# Side-chain edits in a minibinder against a Kingella kingae HMA domain-containing protein

A phenylalanine sits on a strand of the HMA domain-containing protein from Kingella kingae, its aromatic ring part of a surface that mixes polar and nonpolar side chains. This protein is the target of an 83-residue helical minibinder. Every structure described here, and every gain, loss or lack of change in binding, is computed rather than measured.

Target sequence: MQSILVQHSGSEAMPCRITFYCLMKELFMAQSKFTVGGMGGKADADRLVEQTSSVAGVKFVNANHEGGYVVVTHGDDFDEAAFKAAVGAAGFSV

Starting binder sequence: SDFREKVTELVIALLQDDPDALRRIMKEMIKEDPDRGFNFIQILMRKLGLEEEANKFWESGNPDKLSKDLMRKMVKKFRELMQ

The predicted pose of the binder on its target:
């Protein structure tokens, strides 16, 4: 059972035809995987997602507490050090 | 192969209205990098308006849940975005 919190940082002020362009842009965003210790259940995974979703450059954070990992979808401005600090501040190891 | 190259192949399958190719490419993405593959595919499902299907897929952790019916739904939704 995995926790998903979608952080909308996109500016979709354009009509339906531009939605295709926005989809293409998001599909090619980078994904980074981090091994995360200390998630004992879904509540921990939800808290990790909540605590890390506002980090610079983060678009999506998906946590798998059973597998002990998180996958971050992010832009080129992703602040990995800030992400790891946020994971630590939430009470997990990374 | 590079994960970005697989994303390119997947987009081509969507543009070609080819659900069989889409299913094969998605299974290959999961086989090569399960964590990134599952994550990418569930995000794509959500962006296509298939949020409930994305939740079930992500929760299952099982690439065999990429059914033919689901692939046809994804291609249909993608085609609707192009209109």
């Amino acid at each position: 059972m995995q926790s998903i919190l979608v952080q909308h940082s996109g500016s979709e002020a354009m009509p339906c035809r531009i939605t295709f362009y926005c989809l293409m842009k998001e599909l090619f965003m980078a994904q980074s995987k981090f091994t995360v210790g200390g998630m004992g259940g879904k509540a921990d995974a939800d808290r990790l997602v909540e605590q890390t979703s506002s980090v610079a450059g983060v678009k999506f954070v998906n946590a798998n507490h059973e597998g002990g990992y998180v996958v971050v979808t992010h832009g080129d401005d992703f602040d990995e050090a800030a992400f790891k600090a946020a994971v630590g501040a939430a009470g997990f190891s990374v | 192969s590079d994960f970005r190259e697989k994303v390119t192949e997947l987009v081509i399958a969507l543009l070609q209205d080819d659900p069989d190719a889409l299913r094969r490419i998605m299974k290959e993405m999961i086989k090569e990098d399960p964590d990134r593959g599952f994550n990418f595919i569930q995000i794509l499902m959500r962006k296509l308006g298939l949020e409930e299907e994305a939740n079930k897929f992500w929760e299952s952790g099982n690439p065999d849940k990429l059914s033919k019916d689901l692939m046809r739904k994804m291609v249909k939704k993608f085609r609707e975005l192009m209109q």

Each candidate is made from, and compared with, the working design, meaning the best design so far. The starting binder cannot be placed reliably on the target.

## Binder helix 5 and the middle of helix 3

Introducing the edit leucine 81 to glutamine into helix 5 lowers the binder's predicted affinity. Neither version has a dependable pose, so contacts cannot explain the loss. Leu81 stays.

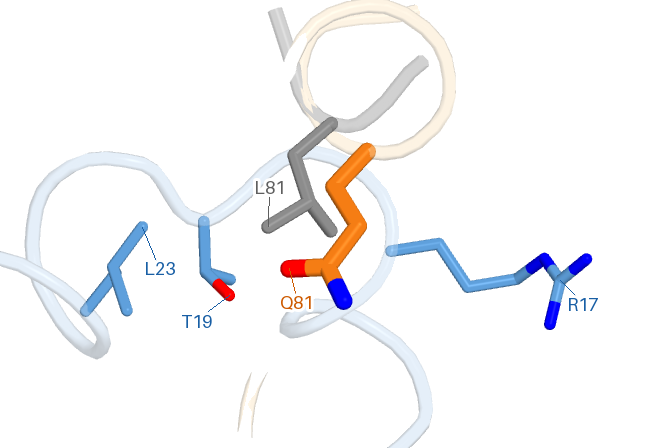
Leucine 81 to glutamine is shown near target Arg17, Thr19 and Leu23, with the old side chain gray, the new one orange and target residues blue. Only one of the repeated predictions is pictured each time, with dashes for its possible hydrogen bonds; the text counts only contacts that most of the models share.

For this binder, isoleucine 43 to tyrosine in helix 3 helps predicted binding. A well-defined complex appears, with Tyr43 lying against target Glu26 and Phe60. An aromatic ring with a polar tip plausibly suits a spot between a carboxylate and another ring. This candidate becomes the working design.

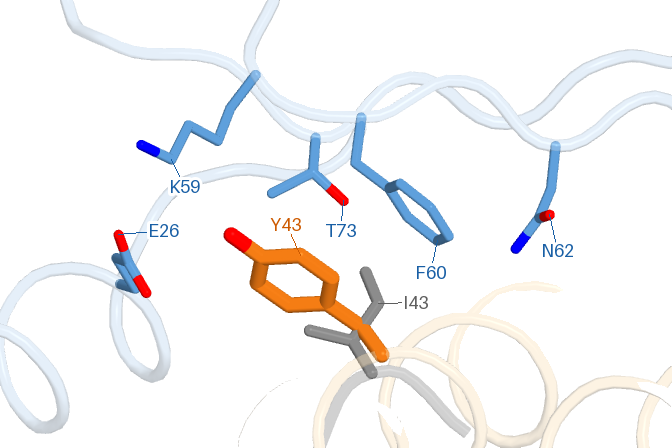
Isoleucine 43 to tyrosine is shown with target Glu26, Phe60 and Thr73.

Were the binder to take on glutamine 42 to isoleucine, also in helix 3, the expected result would be little change in binding. Both side chains touch target Phe60. The hydrogen bond to target Asn62 goes, perhaps offset by a new contact between binder Tyr43 and target Thr73. The edit is not kept.

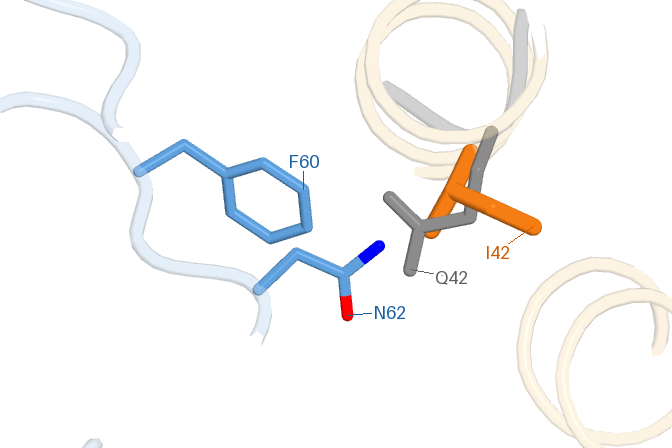
Glutamine 42 to isoleucine is shown with target Phe60 and Asn62.

Tyrosine 43 to arginine, with methionine 82 to isoleucine in helix 5, merits attention because the pair impairs modelled binding. Beforehand, Tyr43 meets target Glu26 and Phe60, and Met82 meets target Phe20; afterwards, the binder has no reliable placement. Losing the ring is a plausible cause, although the edits are not separated. Both are set aside.

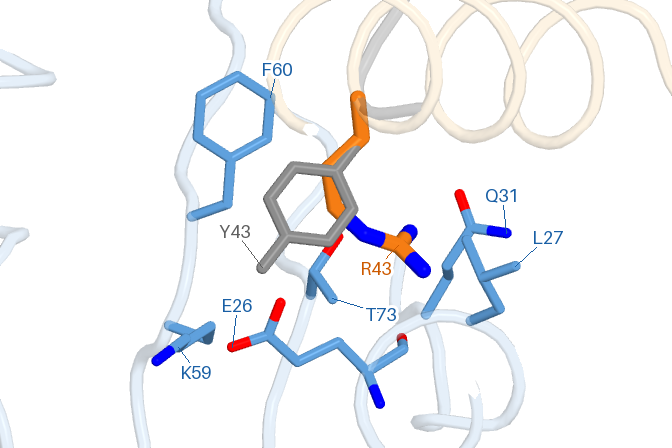
Tyrosine 43 to arginine is overlaid on the earlier design's pose, near target Glu26, Lys59 and Phe60.

With threonine 8 to phenylalanine in helix 1 and leucine 81 to methionine, the binder is predicted to bind much as before. Phe8 rests on target Phe28 and Met81 on target Thr19, residues that their predecessors only graze. The closer packing brings no evident benefit, and the working design is unchanged.

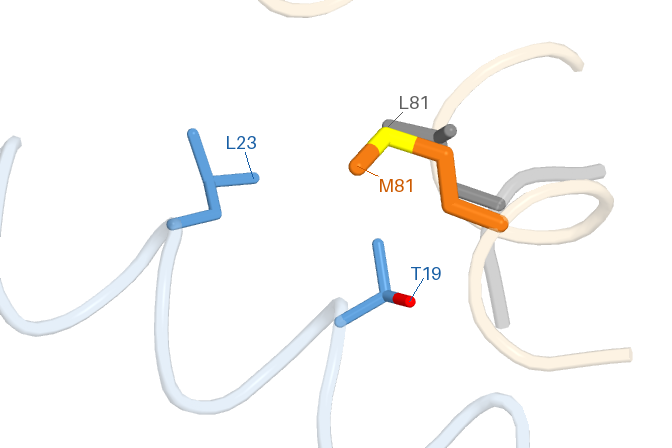
Leucine 81 to methionine is shown with target Thr19 and Leu23.

## Helix 3 and its neighbours across the target's strands and helix

Introducing asparagine 39 to serine and phenylalanine 40 to lysine into helix 3 raises predicted affinity. Ser39 keeps the hydrogen bond to target Asn62 and the contact with Val71, but gives up bonds to target Gln31 and Thr73. Where Phe40 leans on target Leu27, Lys40 hydrogen-bonds to the backbone of target Leu27 and Met29 and lies along Gln31. Its amine may suit the free carbonyls at the end of the target helix, though neither edit is tested alone. Both are carried forward.

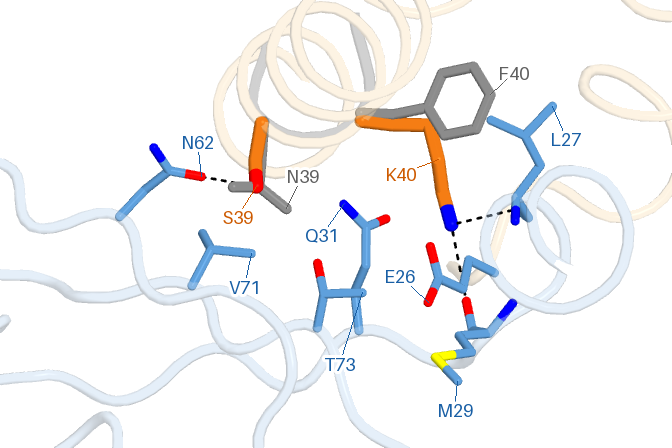
Asparagine 39 to serine and phenylalanine 40 to lysine are shown with target Leu27, Met29, Gln31 and Asn62.

For this binder, combining arginine 36 to serine, serine 39 to asparagine, tyrosine 43 to isoleucine and lysine 47 to threonine, all in helix 3, greatly hinders predicted binding. Ser36 retains a backbone hydrogen bond to target Gln31, and Asn39 recovers its earlier bonds. Target Glu26, however, loses its packing with binder position 43, and its salt bridge to binder Lys47 becomes a hydrogen bond to threonine. Weaker engagement of this glutamate may contribute. None of the edits is kept.

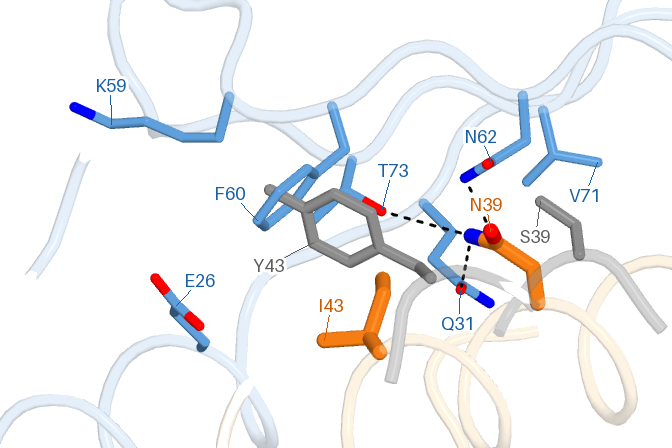
Serine 39 to asparagine and tyrosine 43 to isoleucine are shown with target Glu26, Gln31, Phe60 and Asn62.

Were the binder to adopt arginine 46 to histidine in helix 3 and phenylalanine 78 to tyrosine in helix 5, the computed result would be a loss of binding. His46 still meets target Phe60. Tyr78 keeps target Leu23, but both it and binder Met82 lose target Phe20, suggesting that a hydroxyl fits this nonpolar patch poorly. The candidate is dropped.

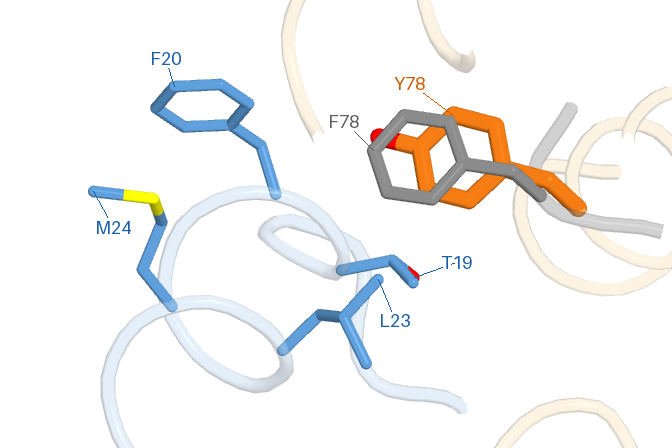
Phenylalanine 78 to tyrosine is shown with target Phe20, Leu23 and Met24.

Lysine 40 to alanine and leucine 44 to alanine in helix 3, with tryptophan 58 to phenylalanine and glutamate 59 to serine in helix 4, deserve a look because together they severely impair predicted binding. The pose becomes uncertain. Alanine cannot supply the side-chain hydrogen bonds of Lys40 or the bulk that Leu44 sets against target Leu27, and the ring facing target Asn62 shrinks. No single edit can be blamed, and none is retained.

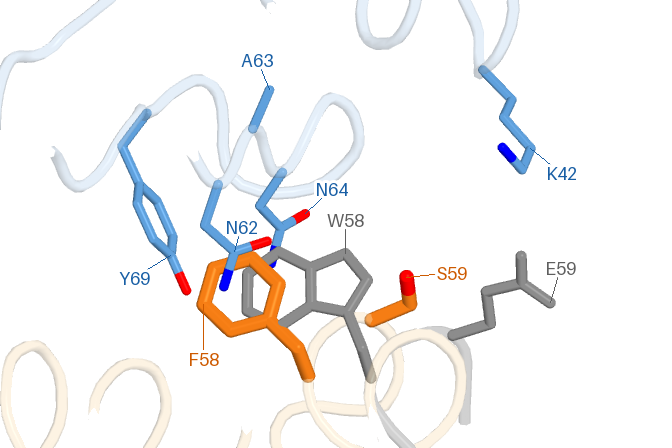
Tryptophan 58 to phenylalanine and glutamate 59 to serine are shown with target Lys42, Asn62 and Tyr69.

With arginine 36 to leucine, early in helix 3, the binder is expected to bind more readily. Arg36 touches target Gln31 and bonds to it through the backbone, whereas Leu36 settles against target Val71, probably a good match for a nonpolar side chain. Binder Lys47 also gains packing with target Glu26. Leu36 joins the working design.

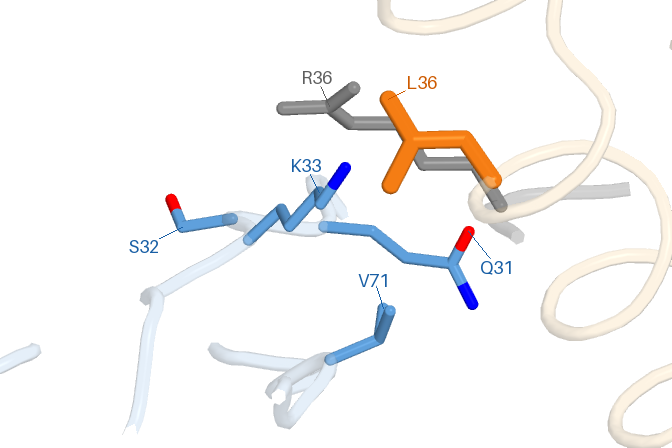
Arginine 36 to leucine is shown with target Gln31, Lys33 and Val71.

## Helix 4 and the region around target Asn62

Introducing tryptophan 58 to asparagine and leucine 81 to tryptophan sharply lowers predicted affinity. Trp58 covers target Asn62 and Tyr69, while Asn58 makes no lasting contact, and binder Gln42 loses its bond to target Asn62. Trp81 adds contacts with target Thr19 and Leu23, but these apparently cannot make up for the ring removed from helix 4. Neither edit is kept.

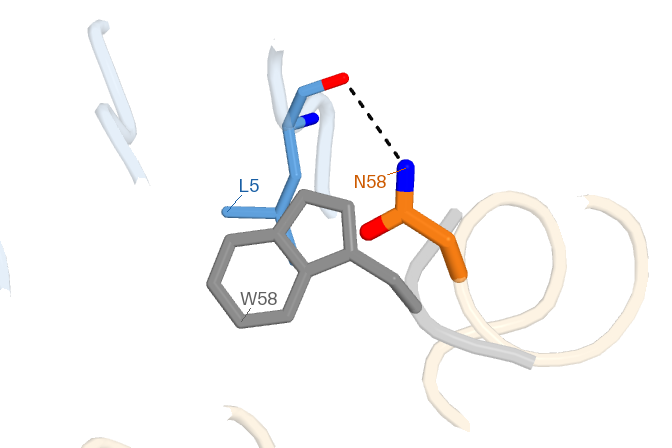
Tryptophan 58 to asparagine is shown with target Leu5, the old binder being overlaid on the new pose.

For this binder, glutamine 42 to serine with asparagine 55 to lysine, in helix 4, helps modelled binding. The local contacts do not explain this: Ser42 gives up the packing on target Phe60 and the bond to Asn62, and the previously unengaged position 55 now puts a positive charge near target Lys42. Elsewhere, binder Leu36 gains packing and a backbone hydrogen bond with target Gln31, which may contribute. Both edits are carried forward.

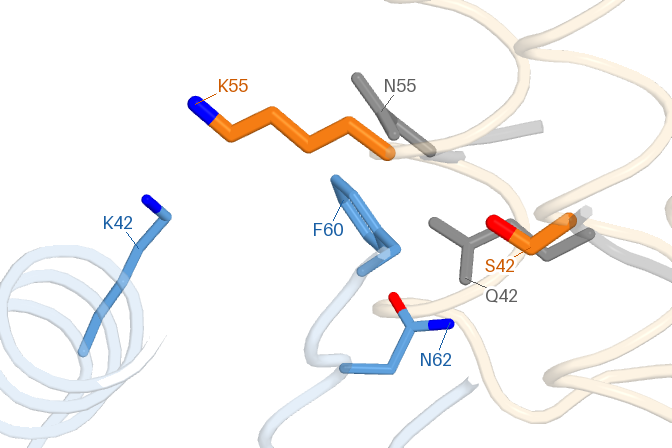
Glutamine 42 to serine and asparagine 55 to lysine are shown with target Lys42, Phe60 and Asn62.

Were the binder to take on serine 39 to valine, the predicted result would be a large loss of binding. Valine touches target Asn62 and Val71 but lacks the hydroxyl that now bonds to target Gln31 and Asn62. Binder Leu36 and Lys40 also lose backbone hydrogen bonds to target Gln31, so the branched side chain may disturb how helix 3 sits. Ser39 stays.

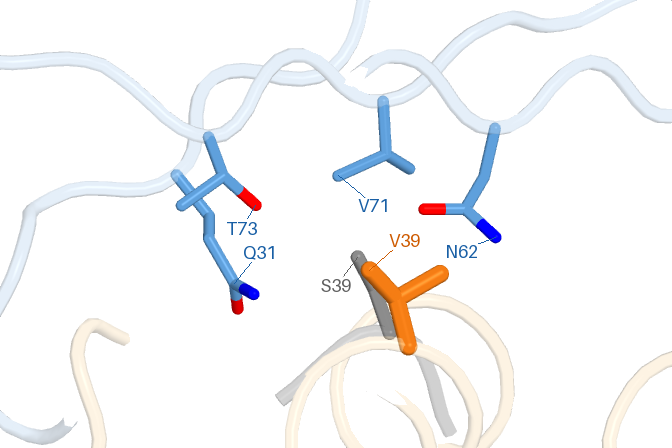
Serine 39 to valine is shown with target Gln31, Asn62 and Val71.

## The start of helix 3 and the patch around target Phe20

Aspartate 35 to leucine, leucine 44 to methionine, phenylalanine 78 to asparagine and the terminal glutamine 83 to isoleucine are of interest because together they strongly impair computed binding. At the start of helix 3, Leu35 forfeits a salt bridge to target Lys33 and a hydrogen bond to target Tyr69. Asn78 loses target Leu23, while Met44 and Ile83 keep their predecessors' contacts. Positions 35 and 78 are both plausible sources of the loss. The candidate is discarded.

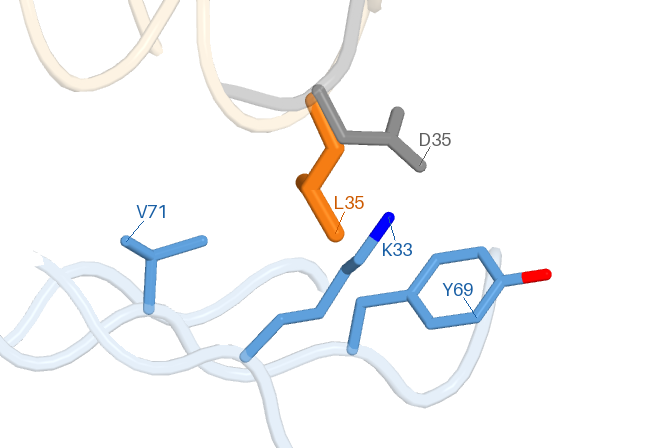
Aspartate 35 to leucine is shown with target Lys33, Tyr69 and Val71.

With valine 11 to alanine in helix 1, serine 39 to proline, serine 42 to alanine and arginine 46 to glutamine, the binder is predicted to bind about as before. Ala11 still reaches target Phe20 and Met24, and Ala42 and Gln46 meet target Phe60. Like valine, Pro39 lacks serine's hydrogen bonds, yet here binder Leu36 keeps its hold on target Gln31. The seating of the helix may therefore matter more than the hydroxyl, or the other edits may compensate. The working design is unchanged.

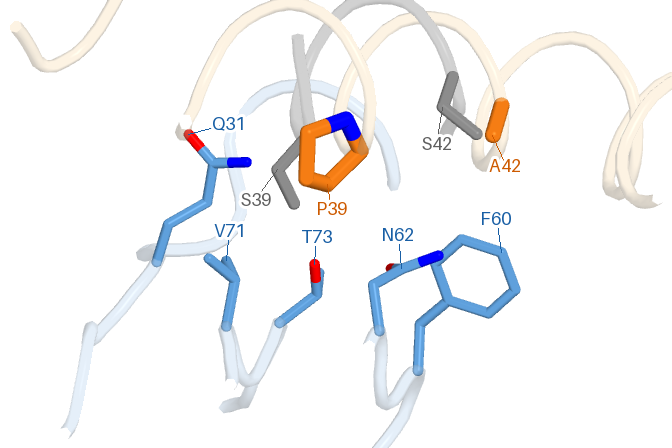
Serine 39 to proline and serine 42 to alanine are shown with target Gln31, Phe60 and Asn62.

Introducing threonine 8 to methionine, valine 11 to alanine, aspartate 35 to proline and arginine 46 to lysine raises predicted affinity. Met8 turns a glancing contact with target Phe28 into packing, while Ala11 and Lys46 keep the existing partners. Pro35 stays against target Lys33 and Tyr69 without aspartate's polar bonds, so losing those bonds is unlikely to account fully for the Leu35 candidate's result. Proline often suits a helix's first turn, but the gain cannot be assigned to one edit. All four are kept.

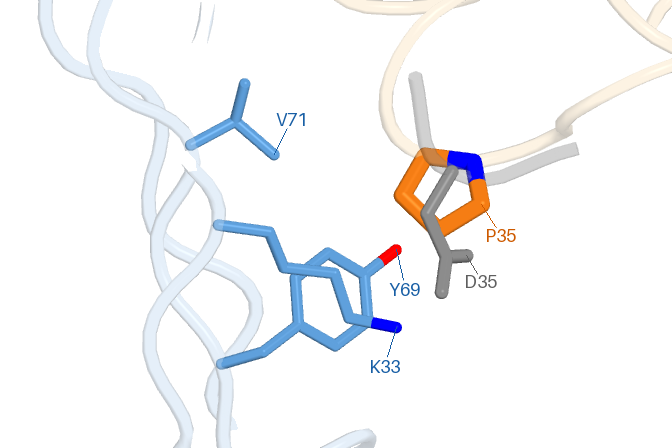
Aspartate 35 to proline is shown with target Lys33, Tyr69 and Val71.

## The whole interface

This last candidate is the best overall, with a confidently modelled interface and far better predicted binding than the starting binder.

Final binder sequence: SDFREKVMELAIALLQDDPDALRRIMKEMIKEDPPLGFSKISYLMKKLGLEEEAKKFWESGNPDKLSKDLMRKMVKKFRELMQ

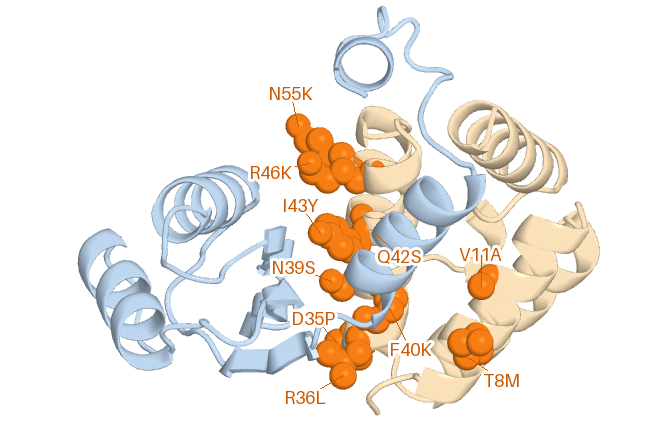
The final complex is shown with the target pale blue, the binder pale orange and side chains that differ from the start as orange spheres.

The predictions favor a binder whose helix 3 spans the target's helix and strands. The clearest preferences, each from a single edit, are tyrosine at 43 against target Glu26 and Phe60, leucine at 36 against target Val71, and serine over valine at 39 beside target Asn62. Combined edits suggest lysine at 40 for the backbone of target Leu27 and Met29, lysine at 47 near target Glu26, tryptophan at 58 over target Asn62 and Tyr69, and phenylalanine at 78 on target Phe20 and Leu23. Nonpolar side chains at binder positions 8, 11 and 44 cover more of the target helix, while positions 35, 42 and 46 accept some variety.

The predictions disfavor valine at 39, glutamine at 81, and combinations that replace the aromatic residues at 43, 58 or 78. Extra packing at position 81 comes with no predicted gain in the combinations tried.